The target was a thioredoxin domain-containing protein from Roseibacillus persicicus.

Target sequence: MGMKAILTTIALFLTATFAFAEKEGWTTDLEAAFTKAEKEKKSVLVEFTGSDWCPPCKMMAKNVFTKKEFIEKAGEDFILVELDFPNGDKELKKKNEPYAEKYKIEGFPTVILFDSKGKEYERFFASAHPTVEKFLSHIQSAKK

Its site centred on the aromatic residues Trp53, Phe85 and Phe108, bordered by Pro55, Pro56 and the charged Lys90, Lys93 and Glu106. The binder was a nanobody, numbered here sequentially along its chain.

Starting sequence: EVQLVESGGGLVQAGGSLRLSCVASGIISKNGPMAWYRQPPGNERDWVATIQVGEPYYADSVKGRFTVSRDNAKNTLYLQMNSLEPEDTATYYCWDHWSDIWGQGTLVTVSS

All structures and effects on binding were computed rather than measured.

## Round 1: P33Y/V53H

When the binder underwent P33Y/V53H, its complex was predicted to form far less readily. In CDR1, Pro33 had rested against the target's Trp53 and Phe108, while Val53 of CDR2 had touched target Glu106. The variant could not be placed reliably. Crowding by the larger rings was one possible cause, and the starting sequence remained the working design.

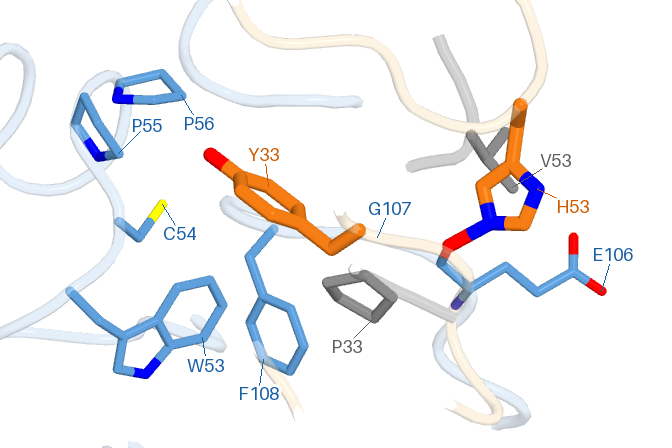
P33Y/V53H near target Trp53, Glu106 and Phe108, with old side chains gray, new ones orange and target residues blue. Each close-up shows one of several predicted models, with close polar atoms joined by dashes; the text counts only contacts that most of the models share.

## Round 2: Q52V/V53S

Consider Q52V/V53S: relative to the working design, predicted affinity fell sharply. The binder's Gln52 had lain against target Gly107 and Phe108, hydrogen-bonding to the latter's backbone. Valine's side chain cannot make that bond, and serine offered less surface at position 53. With no dependable pose, however, the cause stayed uncertain.

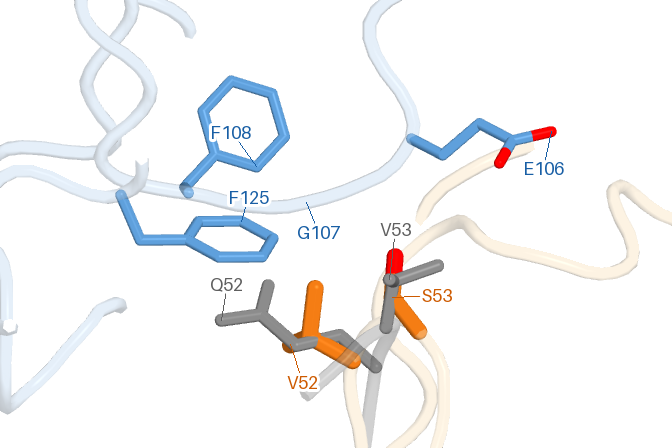
Q52V/V53S laid onto the earlier pose, beside target Glu106, Gly107 and Phe108.

## Round 3: Q52K/Y57W/D100N

The Q52K/Y57W/D100N change seemed to hurt modelled binding badly. Besides replacing Gln52, it removed the binder's Tyr57 hydroxyl, which had bonded to target Ser127, and neutralized Asp100, the salt-bridge partner of target Lys90. No convincing complex emerged, and no single mutation could be blamed.

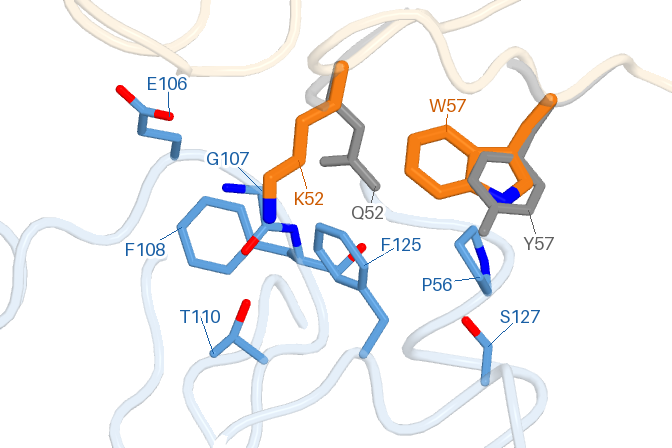
Q52K/Y57W superimposed on the earlier pose, near target Pro56, Phe108 and Ser127.

## Round 4: G32Y/W98M

Per the model, G32Y/W98M probably lowered affinity by a wide margin. The binder's Gly32 had only grazed target Glu106, but Trp98 in CDR3 had spanned the target's Phe85, Glu97, Ala100 and Phe108. Flexible methionine may have been a poor substitute for that broad ring, or tyrosine may not have fitted; the pose was too uncertain to tell.

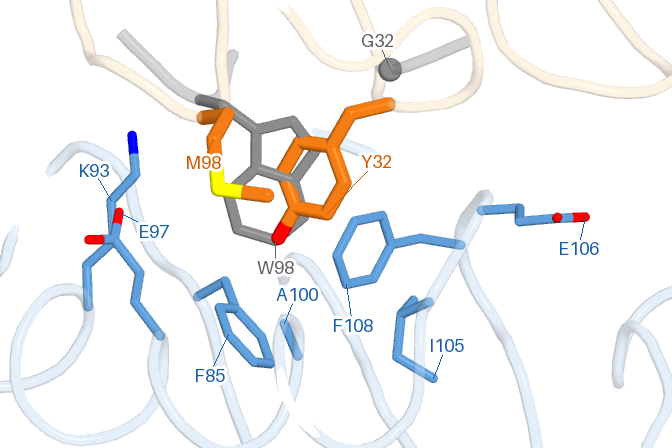
G32Y/W98M with target Phe85, Glu97, Glu106 and Phe108.

## Round 5: N31Y/Y57L/D100N

N31Y/Y57L/D100N on the binder sent predicted binding far below that of the working design. Binder Asn31 had touched target Glu106, and binder Tyr57 had covered target Pro56. Losing that aromatic cover, its hydrogen bond or the salt bridge to target Lys90 could each have mattered, but the variant found no clear placement.

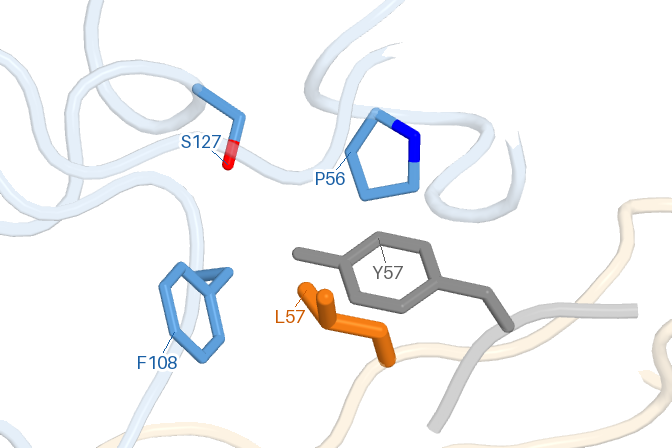
Y57L beside target Pro56, Phe108 and Ser127.

## Round 6: N31P/Q52H/H97R

In the modelled complex, N31P/Q52H/H97R was a strongly affinity-reducing change. The binder's His97 had nestled among the target's Trp53, Phe85, Lys93 and Phe108. A long, positive arginine plausibly suited this lysine-edged pocket poorly, although the accompanying mutations and an unreliable pose left that unproven.

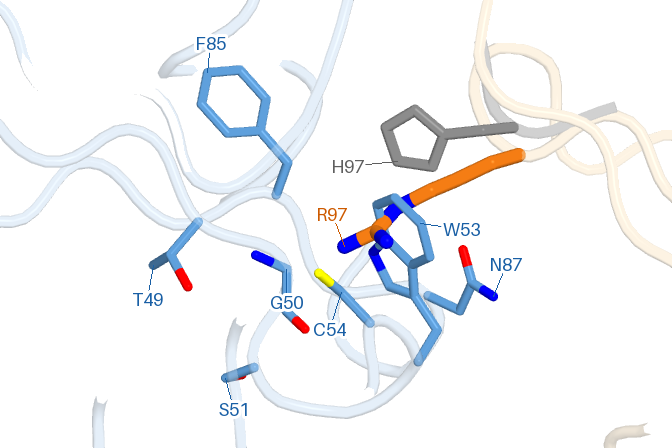
H97R laid onto the earlier pose, near target Trp53, Phe85 and Asn87.

## Round 7: Q52V/V53S/H97F

When the binder underwent Q52V/V53S/H97F, the complex was predicted to form far more readily, and this became the working design. Phe97 kept histidine's neighbours and its backbone hydrogen bond to target Lys93. Val52 now met the target's Trp53, Pro56 and Phe108, while Ser53 took over the bond to the target's Phe108 backbone and touched its Phe125. Binder Thr50 and Tyr57 also gained contact with target Pro55.

Only H97F separated this variant from round 2, so phenylalanine made the difference in that background. Its nonpolar ring presumably matched the aromatic pocket better than polar histidine did.

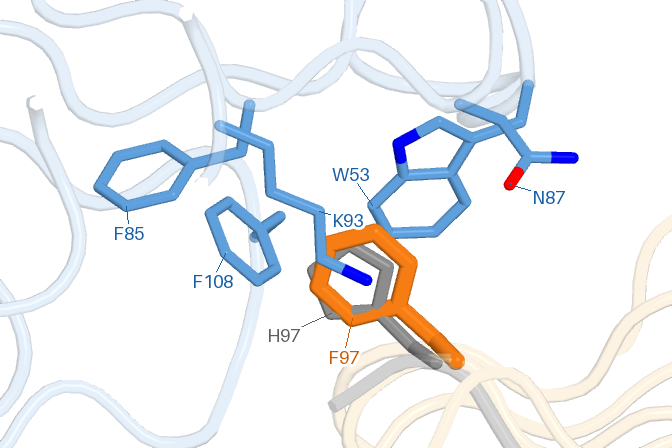
H97F among target Trp53, Phe85, Lys93 and Phe108.

## Round 8: S53E/F97H/D100E

Consider S53E/F97H/D100E: computed affinity dropped steeply against the new working design. The binder adopted a different pose, in which Glu53 had no stable partner and His97 left the pocket for target Phe125 and Ser127. Glu100 bonded to the target's Phe108 backbone instead of pairing with its Lys90. These new hydrogen bonds evidently did not compensate for the lost arrangement.

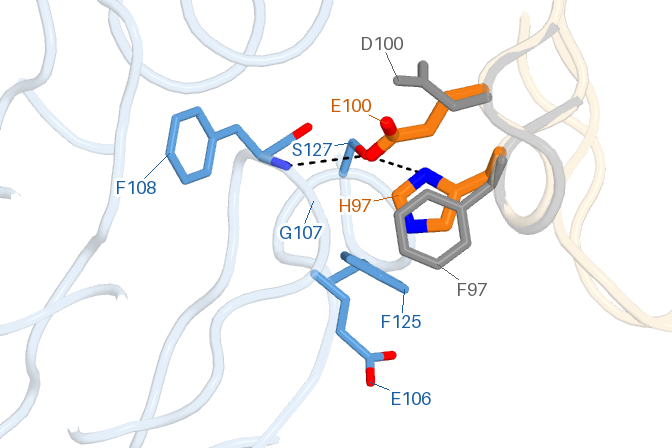
F97H/D100E near target Phe108, Phe125 and Ser127, with the old binder laid onto the new pose.

## Round 9: N31L/F97Y/W98F

The N31L/F97Y/W98F change appeared to do great harm to predicted binding. Leucine could not keep the hydrogen bond that binder Asn31 now made to target Glu106. In CDR3, tyrosine added a hydroxyl and phenylalanine shrank a ring, both at positions facing target Phe85 and Phe108. No trustworthy pose was available to separate these effects.

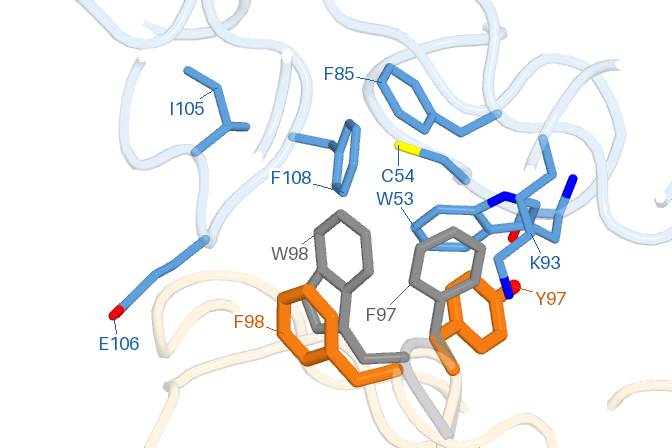
F97Y/W98F superimposed on the earlier pose, near target Trp53, Phe85 and Phe108.

## Round 10: T50M/Y57W

Per the model, T50M/Y57W probably boosted affinity, and both mutations were carried forward. Met50 retained threonine's contact with target Pro55 and also reached target Trp53, which binder Val52 ceased to touch. Trp57 covered target Pro55 and Pro56, as tyrosine had. Larger nonpolar surfaces likely suited this proline-rich patch, though neither mutation was tested alone.

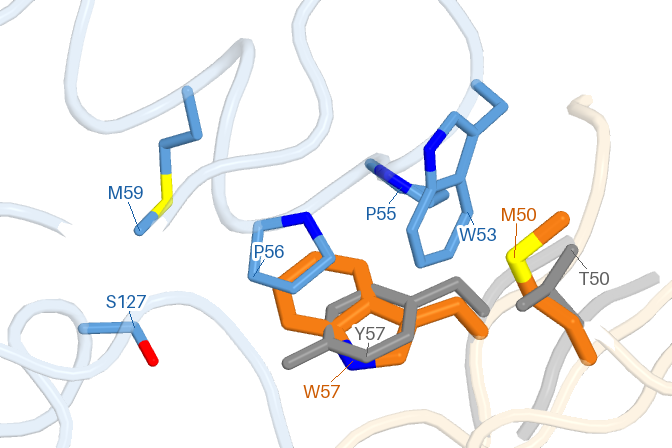
T50M/Y57W beside target Trp53, Pro55 and Pro56.

## Round 11: V52Y/F97Q

V52Y/F97Q on the binder left expected binding far down against the working design. The pose shifted, and Tyr52 traded the target's Pro56 and Phe108 for its Gly107, Thr110 and Phe125. Gln97 bonded to the target's Phe108 backbone but lost its Phe85 and Lys93, while binder Pro33 slipped off its aromatic partners. Bulk at 52 or polarity at 97 could have driven the move.

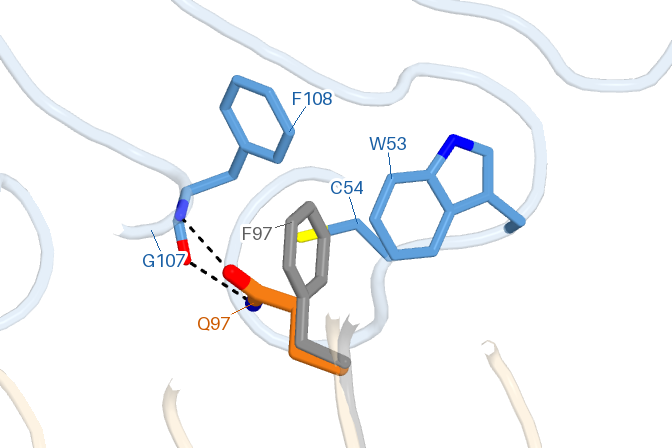
F97Q near target Trp53, Gly107 and Phe108, with the old binder laid onto the new pose.

## Round 12: S53V/W57Y

For the modelled complex, S53V/W57Y was an affinity-reducing change. Binder Val53 touched target Gly107, Phe108 and Phe125 but lacked serine's hydrogen bond, and neighbouring Val52 lost contact with target Phe108. Tyr57 still met both target prolines, with a smaller ring. Either mutation might explain the decline.

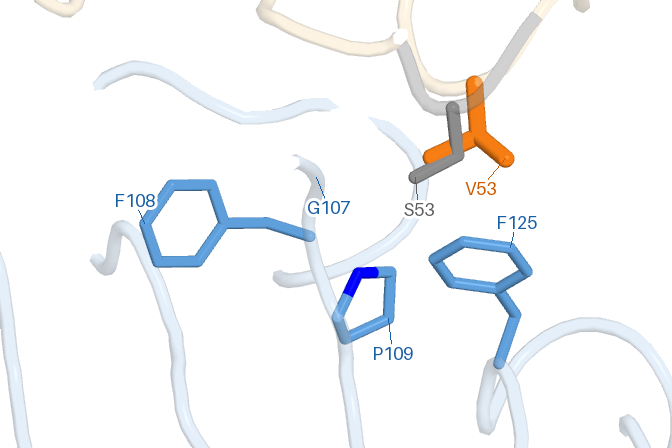
S53V beside target Gly107, Phe108 and Phe125.

## Round 13: V52Q/F97Y

With V52Q/F97Y, the complex was predicted to form less readily. Gln52 regained its bond to the target's Phe108 backbone, but binder Ser53 lost its own, suggesting that the two competed. Tyr97 stayed in the pocket and bonded to the backbone of target Phe85, yet neither it nor binder Trp98 still packed against that residue. The bond to target Lys93 also disappeared.

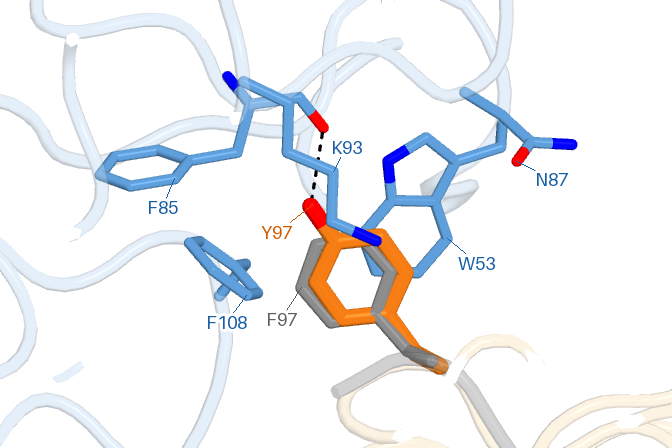
F97Y among target Trp53, Phe85, Lys93 and Phe108.

## Round 14: W57Y/F97Q/D100E

Consider W57Y/F97Q/D100E: predicted affinity was greatly lowered. The binder shifted, none of the new residues held a lasting contact, and its Met50 and Trp95 lost target Pro55 and Trp53, respectively. As in rounds 8 and 11, replacing Phe97 with a polar residue accompanied a displaced binder, consistent with that ring acting as an anchor.

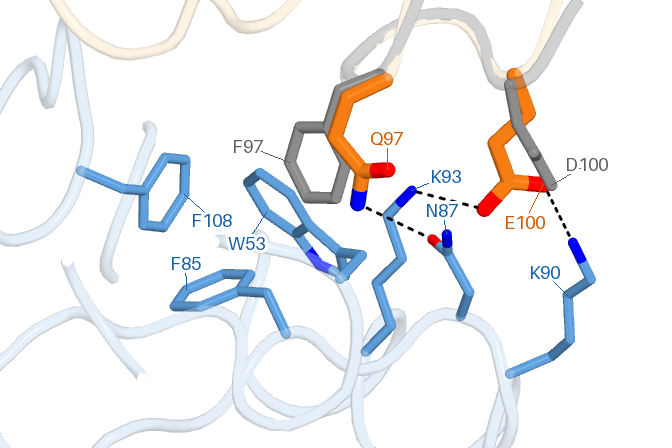
F97Q/D100E with target Trp53, Phe85, Lys90 and Lys93.

## Round 15: S29A/P33L

The S29A/P33L change seemed to hurt computed binding severely. Binder Ser29 had merely brushed target Glu106, and alanine made no persistent contact. Leu33 kept proline's partners, target Trp53 and Phe108, but binder Trp98 lost its packing and hydrogen bond with target Glu106. The contacts hardly explained so large a drop; proline's rigidity may have mattered.

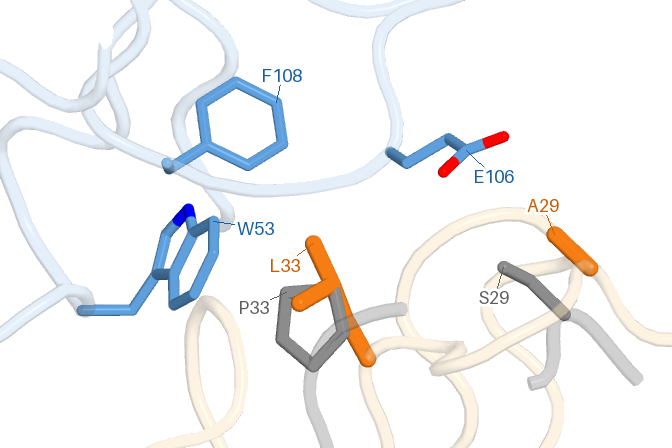
S29A/P33L near target Trp53, Glu106 and Phe108.

## What the target wanted

The best design came from round 10, carried T50M/Q52V/V53S/Y57W/H97F, and was predicted to bind far better than the start, with a confidently modelled interface.

Final sequence: EVQLVESGGGLVQAGGSLRLSCVASGIISKNGPMAWYRQPPGNERDWVAMIVSGEPWYADSVKGRFTVSRDNAKNTLYLQMNSLEPEDTATYYCWDFWSDIWGQGTLVTVSS

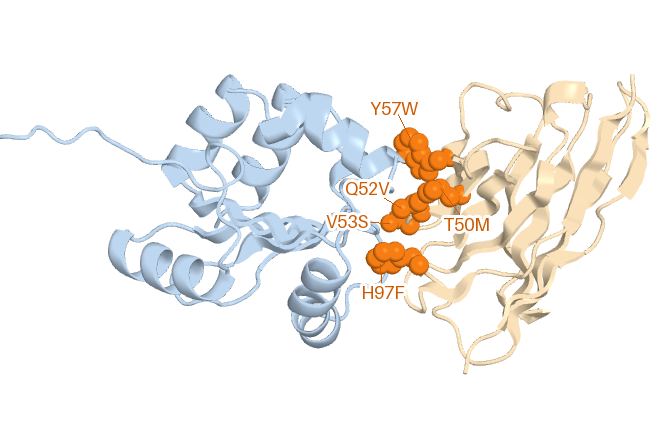
The final complex, with the target pale blue, the binder pale orange and side chains differing from the start as orange spheres.

The predictions favored an aromatic CDR3: Phe97 in the pocket formed by target Trp53, Phe85, Lys93 and Phe108, flanked by binder Trp95 and Trp98. Over the target's Pro55 and Pro56 they favored nonpolar cover from binder Trp47, Met50, Val52 and Trp57, with a small hydrogen-bonding Ser53 addressing the target's Phe108 backbone. The best design also kept Pro33 against the target's aromatic rings, Asn31 bonded to target Glu106, and Asp100 paired with target Lys90.

The predictions disfavored variants with polar or charged replacements for binder Phe97, larger residues at 33 or 52, or smaller ones at 98. Because those mutations always came with others, each warning was less secure than the preference for phenylalanine over histidine at 97.